User: The target is a pyridoxamine 5'-phosphate oxidase family protein from Mycobacteriaceae.

Target sequence: MSSPIPASIRVLIDGPNYAHLSTVSAGGHPRNWVVWVAREDDNVLICTHAKAPKAKDMRRDPRVGLSITAFDNPYRMAALQGRVIAVRDDAACHYMDPISIKYTGAAFPSRGPGRVCFVIAIDNAGQARRRG

Starting nanobody, numbered sequentially along the chain: DVQLVESGGGLVHPGGSLRLSCAASGRTSSITLMGWFRQAPGKDREFVAAIYWDTGVAYYADSVQGRFTISRDNDKNSVYLQMNSLKPEDTAVYYCAAYVYRSGRYYNSDGVYWGRGTQVTVSS

Modelled complex:
């Protein structure tokens, strides 16, 4: 069985590219967030605070979308569909520190109770078509 | 479980180079990311570099960017840290780390395995 995430898309997720997370609000309306991401095989990690609106959305409704664009080439882009399958404690920033280094070169500046990481299993991934 | 063994540390003069190696054994098929941390005397352990196992995408702490290069050899289950232009402030014990994916768990999994460390000393 092949991975649902093609190699070219794995490279986009692994690099320091900003991702756009879609969550579902309590009223059912889509919400969008700019996020940092990491990858664990076919899963994406998004680390945040449990009180953040995106965290509350994801605990309530596990369905998420993601889009990601290469920083240096807006036509290298991907759309992903997934669902939250786990939430990990990250009070010590065990997961967030490597992510923070990827995007900023420095460990994350805050930590403590309430830091969490959402594990999102990716069901579908595809690249957007070139504009004609 | 994953076991990690570091090697290649030693004493070098400022401006010199060293190459660290870390060999992984055990349940290595679940490794997604490997990297290096270091701990200088009297300081907290700090992140140095990491590399994604399957894509080879690498990233570095600002303090080593441009001087250190991480690479991997998937056939040997090994990662390497080429350290160039070494400075006295790079003196530390360097630890290899492996981040392991654990399906179906979202709490109490550490997900990170550590080696015992190798000493790097940069001194005149």
């Amino acid at each position: 069985m092949s991975s649902p995430i093609p190699a070219s898309i794995r490279v986009l997720i692994d690099g320091p590219n900003y991702a756009h997370l879609s969550t579902v609000s309590a009223g059912g309306h889509p919400r969008n967030w700019v996020v940092w991401v990491a990858r664990e095989d076919d899963n994406v990690l998004i680390c945040t605070h449990a009180k953040a609106p995106k965290a509350k959305d994801m605990r309530r409704d596990p369905r998420v979308g993601l889009s990601i664009t290469a920083f240096d080439n807006p036509y290298r882009m991907a759309a992903l569909q997934g669902r939250v399958i786990a939430v990990r404690d990250d009070a010590a920033c065990h997961y967030m520190d490597p992510i923070s280094i990827k995007y900023t070169g420095a460990a994350f500046p805050s930590r403590g109770p309430g830091r969490v990481c959402f594990v999102i299993a990716i069901d579908n991934a595809g690249q957007a078509r070139r504009r004609g | 479980d994953v076991q990690l063994v570091e090697s290649g540390g030693g004493l070098v003069h400022p401006g010199g180079s060293l190459r660290l190696s870390c060999a992984a054994s055990g349940r290595t098929s679940s490794i997604t990311l490997m990297g290096w941390f270091r701990q200088a005397p009297g300081k907290d352990r700090e992140f140095v570099a990491a590399i994604y196992w399957d894509t080879g995408v690498a990233y570095y702490a600002d303090s080593v960017q441009g001087r250190f290069t991480i690479s991997r050899d998937n056939d040997k289950n090994s990662v390497y840290l080429q350290m160039n232009s070494l400075k006295p402030e790079d003196t530390a014990v360097y630890y290899c780390a492996a981040y392991v994916y654990r399906s179906g768990r979202y709490y109490n999994s550490d997900g990170v395995y550590w080696g015992r460390g190798t000493q790097v000393t940069v001194s005149s």

All structures and binding outcomes here are computed predictions, not experimental measurements.

What does D54->I+Y106->R do to the nanobody?

Advisor: It ranks worse than the start, which remains the incumbent. Neither sequence settles into a reliable pose, so contacts cannot explain these CDR2 and CDR3 changes.

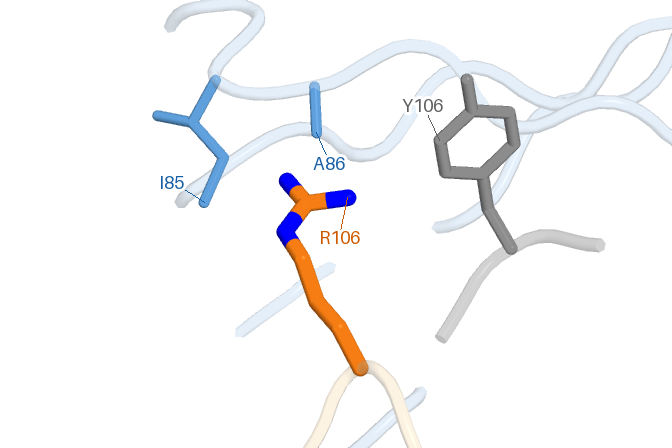
Y106->R near target I85 and A86, with the old binder overlaid on the new pose: old side chain gray, new one orange, target residues blue. Dashes in these pictures mark polar contacts in a single prediction; the text goes by what most predictions agree on, which may be fewer bonds.

User: What about V57->Y+R102->K?

Advisor: This mutant ranks far better and becomes the incumbent. A well-defined pose appears, with Y57 in CDR2 lying against target D14, G15, P16 and K102. The binder's own K102, in CDR3, only grazes target E40, N43 and R88. The broad tyrosine ring plausibly covers surface that valine cannot reach, though the two mutations are not tested separately.

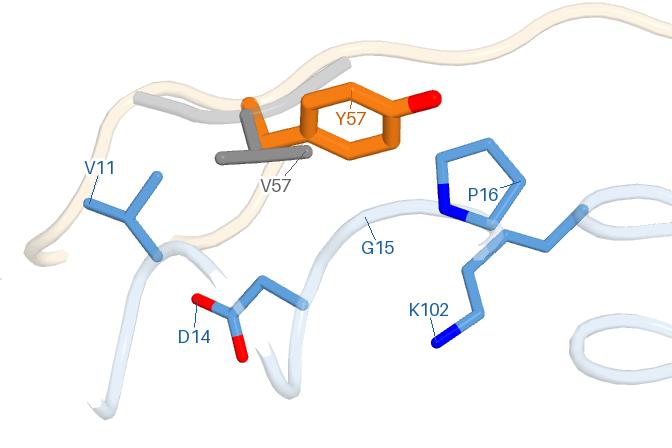
V57->Y with target V11, D14, G15, P16 and K102.

User: And Y59->V on that background?

Advisor: It ranks far worse. Y59 in CDR2 rests on P98, I101 and K102 of a target helix, and with valine the pose becomes uncertain. Valine is hydrophobic too, but probably too short to span that patch.

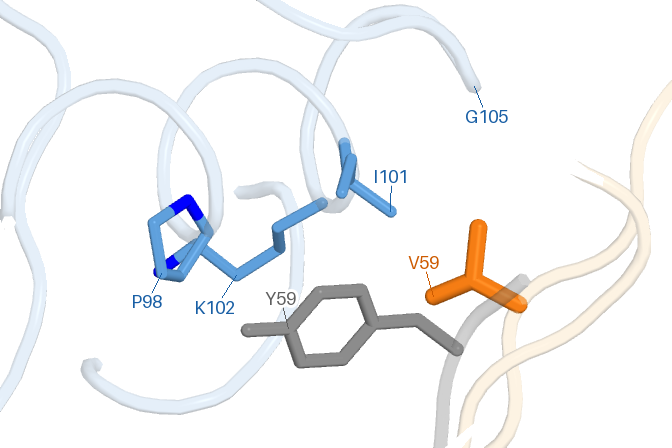
Y59->V with target P98, I101, K102 and G105.

User: How does Y57->S fare?

Advisor: Far worse than the incumbent. The ring covering target D14, G15, P16 and K102 is gone, and no dependable pose remains. Serine still offers a hydroxyl, which suggests that tyrosine's large, flat surface is what counts.

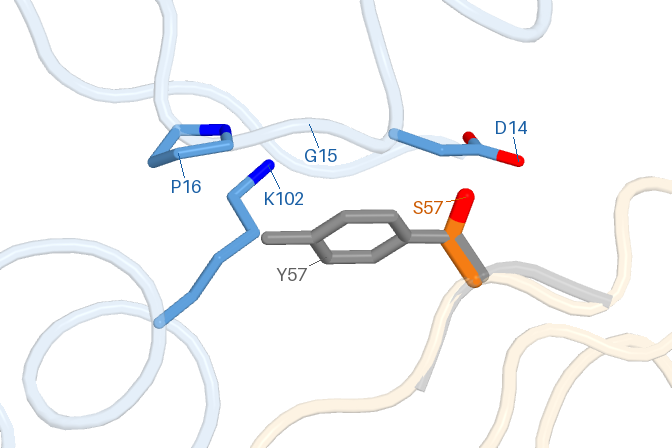
Y57->S overlaid on the earlier design's pose, with target D14, G15, P16 and K102.

User: What happens with D110->S in CDR3?

Advisor: The mutant ranks far worse. D110 only brushes target H94 and Y95, yet serine leaves the binder without a clear placement. Such light contact does not explain the drop; the aspartate may help shape its loop.

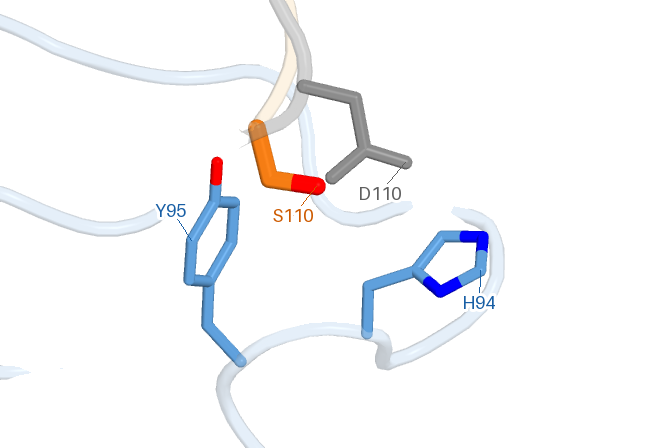
D110->S beside target H94 and Y95.

User: And D54->Y in CDR2?

Advisor: That ranks far worse. D54 forms salt bridges with target R10 and R39, despite the like charge of target D14 nearby. Tyrosine removes the charge and adds bulk, and either could be why the pose is no longer reliable.

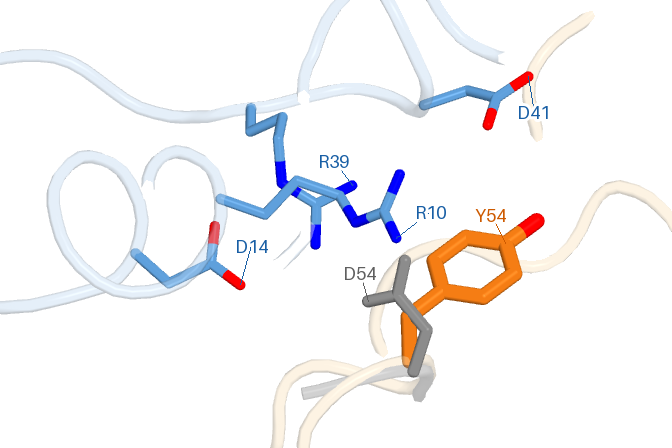
D54->Y overlaid on the earlier design's pose, with target R10, D14, R39 and D41.

User: What comes of G104->R+G111->I, both in CDR3?

Advisor: Together they rank far worse. G104 has no lasting target contact, while the backbone of G111 hydrogen-bonds to target Y95. The mutant has no settled pose. Glycine allows tight turns and close approaches that large side chains may prevent, but either mutation could be responsible.

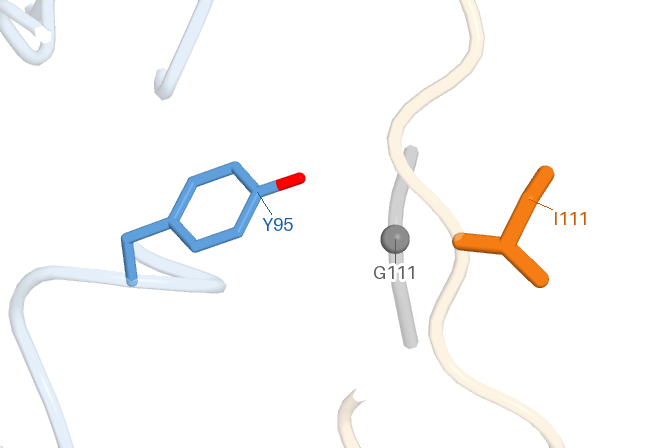
G111->I beside target Y95.

User: How about G104->D alone?

Advisor: It also ranks far worse, with an uncertain pose. Glycine has no steady contact to lose here, so I can only infer that the loop needs its flexibility or small size.

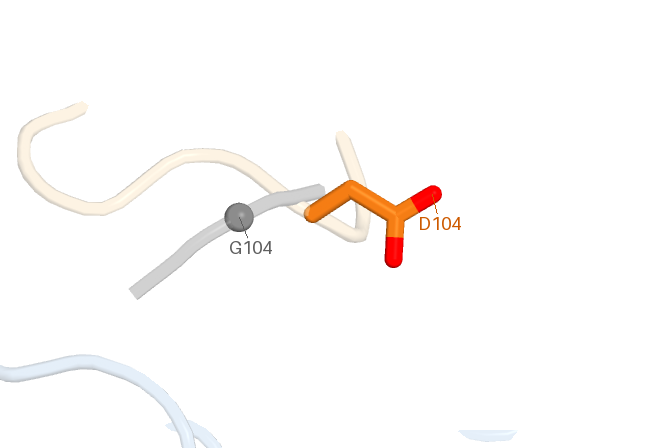
G104->D, with no target residue close enough to draw.

User: What does D54->E do?

Advisor: The ranking is far worse. Glutamate keeps the charge that pairs with target R10 and R39, yet no convincing pose forms. Charge alone seems insufficient: the extra methylene may misplace the carboxylate between the arginines or bring it too near target D14.

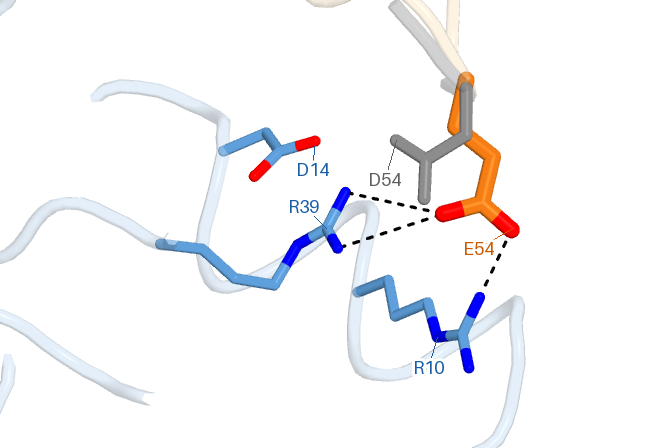
D54->E with target R10, D14 and R39.

User: And Y99->N in CDR3?

Advisor: This one ranks far worse. Y99 hydrogen-bonds to the backbone of target H94 and presses against H94, Y95 and P98. Asparagine can form hydrogen bonds but lacks the reach and the ring, which may be why the binder loses its defined position.

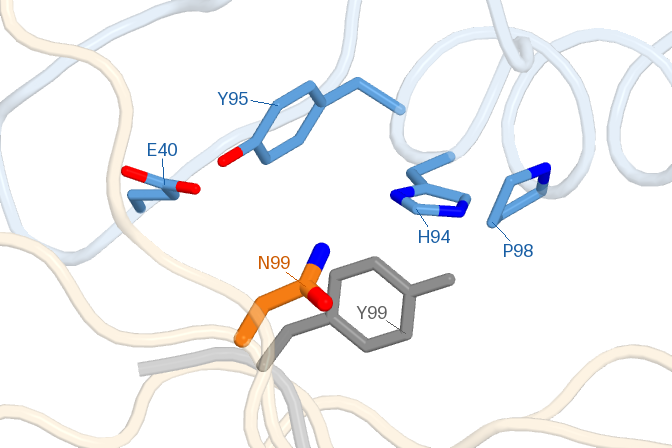
Y99->N with target E40, H94, Y95 and P98.

User: How does Y59->F compare?

Advisor: It ranks better and is the new incumbent. F59 touches the same target residues as tyrosine: P98, I101 and K102. Those unchanged contacts do not explain the gain, but this largely nonpolar patch may favor a ring without a hydroxyl. Given the valine result, aromatic bulk seems to be the useful feature.

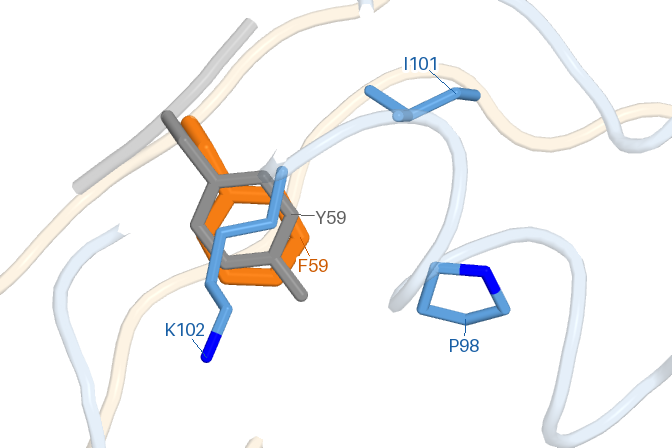
Y59->F with target P98, I101 and K102.

User: What about Y107->N in CDR3?

Advisor: The mutant ranks better, so N107 is carried forward. Y107 leans on target A86, whereas asparagine makes no persistent contact. Elsewhere, binder Y101 gains contact with target D42, and binder V112 loses its packing against target Y95. The loop may settle more comfortably, but the contacts give no clear reason.

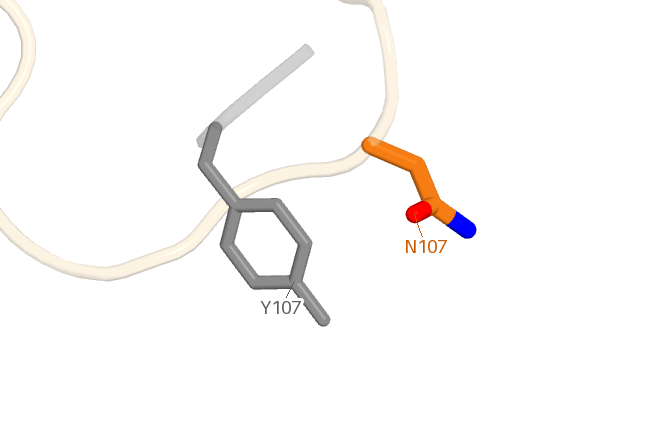
Y107->N, with the old binder overlaid on the new pose and no target residue close enough to draw.

User: And T55->H+N108->L?

Advisor: The pair ranks far worse, and the pose becomes unreliable. T55 in CDR2 nestles against target R10, V11 and D14, hydrogen-bonding to D14. N108 in CDR3 only skims target V87, R88 and D89. Histidine may be too bulky for threonine's place on the helix, though the leucine's effect cannot be separated out.

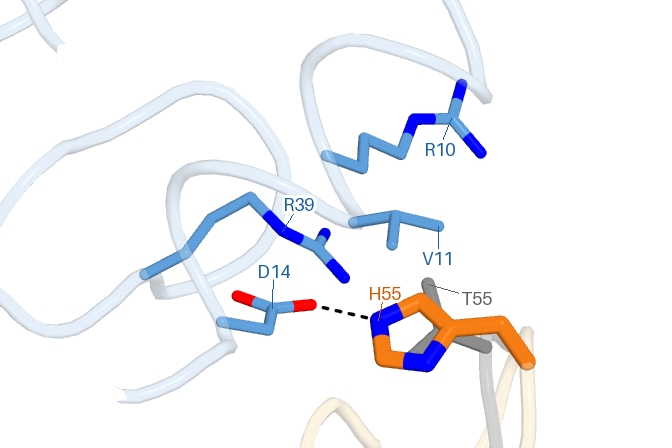
T55->H with target R10, V11, D14 and R39.

User: What is the result of K102->N+S109->R in the binder's CDR3?

Advisor: It ranks far worse. The backbones of binder K102 and S109 hydrogen-bond to target N43 and R88, respectively, and neither replacement holds a steady contact. Binder Y99 gains contact with target P98, but framework F37 and F47 lose it, and binder Y52 loses its bond to the target R39 backbone. The loop may be reshaped, or the new arginine repelled by target R88.

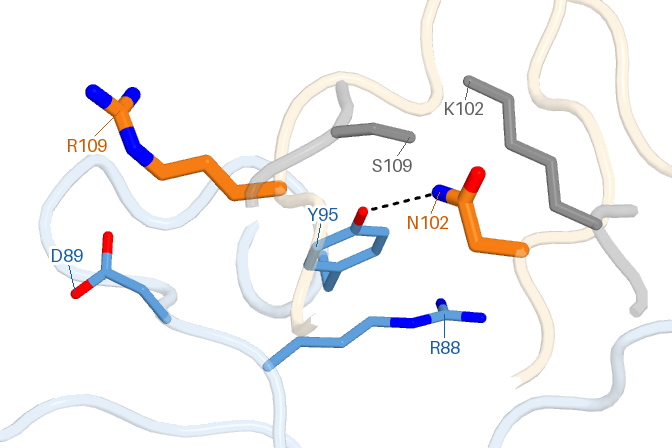
K102->N+S109->R, with the old binder overlaid on the new pose, near target R88, D89 and Y95.

User: How does Y52->H+Y106->Q do?

Advisor: It ranks far worse, and the pose shifts. Y52 in CDR2 covers target D14 and R39 and bonds to the R39 backbone; histidine engages only D14. Y106 in CDR3 rests on target A86 and bonds to R88; glutamine instead lies against R88 and Y95, bonding to Y95 and the D89 backbone.

Other contacts appear, including binder F37 with target I101, but binder T32 leaves target E40, and F37 and F47 leave target P98. The new hydrogen bonds apparently do not make up for the displaced packing.

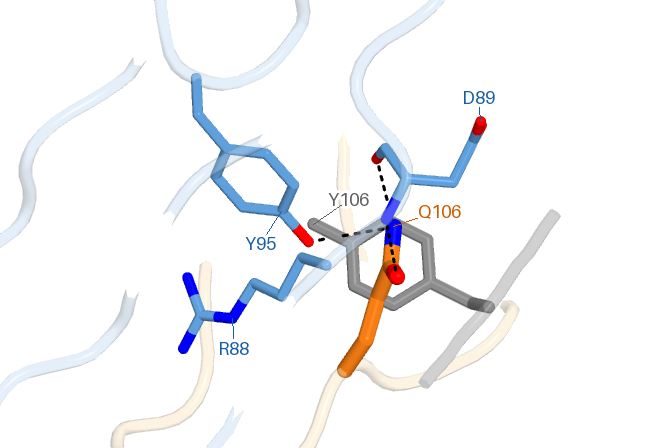
Y106->Q, with the old binder overlaid on the new pose, near target R88, D89 and Y95.

User: And Y101->H+V112->F in CDR3?

Advisor: This mutant ranks far worse. Y101 stretches across target E40, D41, D42 and N43, whereas histidine only hydrogen-bonds to E40. V112 scarcely reaches target Y95, and phenylalanine sits on target P98 instead. The pose moves, binder F37 and F47 lose P98, and binder Y52 loses its bond to target R39. F112 may crowd out the framework rings, though the smaller H101 could also contribute.

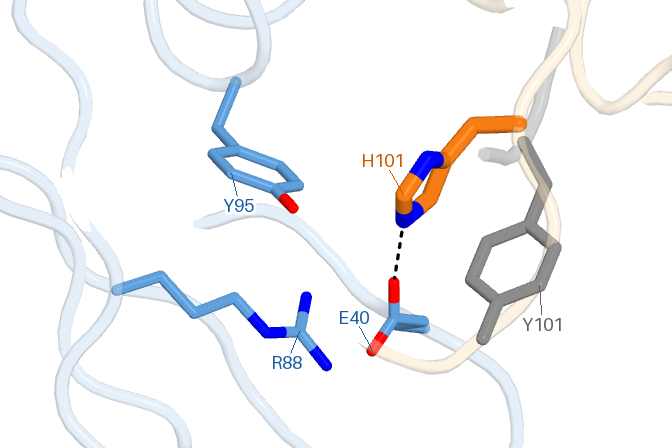
Y101->H, with the old binder overlaid on the new pose, near target E40, R88 and Y95.

User: Which design is best overall, and what does this target want?

Advisor: The best carries V57->Y+Y59->F+R102->K+Y107->N. It ranks far better than the start and has a confidently predicted interface.

Its sequence: DVQLVESGGGLVHPGGSLRLSCAASGRTSSITLMGWFRQAPGKDREFVAAIYWDTGYAFYADSVQGRFTISRDNDKNSVYLQMNSLKPEDTAVYYCAAYVYKSGRYNNSDGVYWGRGTQVTVSS

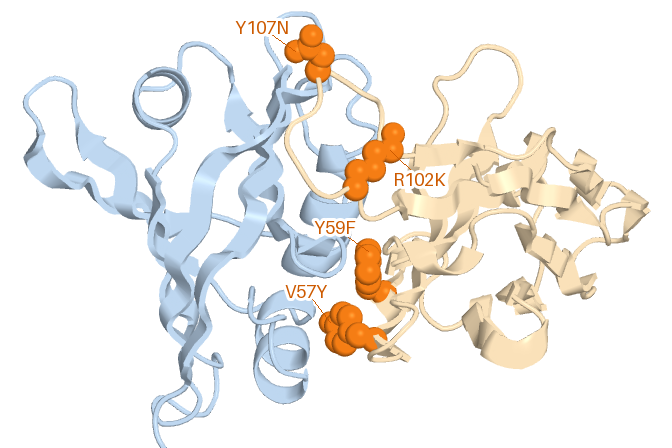
The final complex, with the target pale blue, the binder pale orange and side chains that differ from the start as orange spheres.

The predictions favor aromatic coverage of the target helix bearing Y95, P98, I101 and K102. Binder F59 sits on P98 and K102, with framework F37 and F47 also on P98. Y57 bridges from target K102 to D14, G15 and P16, and Y99 packs against Y95 while bonding to the H94 backbone. Tyrosine is favored at 57 and 99, and phenylalanine at 59.

Between target R10 and R39, the predictions favor a short acid, D54, over glutamate or tyrosine. Nearby, binder T55 bonds to target D14 and Y52 to the R39 backbone. Binder Y101 covers target E40 through N43, and Y106 bonds to R88. These four look worth keeping, although each is changed only in paired mutants.

In CDR3, the predictions favor keeping G104 and D110, the latter bonding to target Y95 in the final model, along with the backbone bonds from binder K102, S109 and G111. Position 107 needs no ring. The changes to avoid are shrinking the rings at 57, 59 or 99, lengthening the acid at 54, giving position 104 a charged side chain and, more tentatively, pulling the framework phenylalanines off target P98.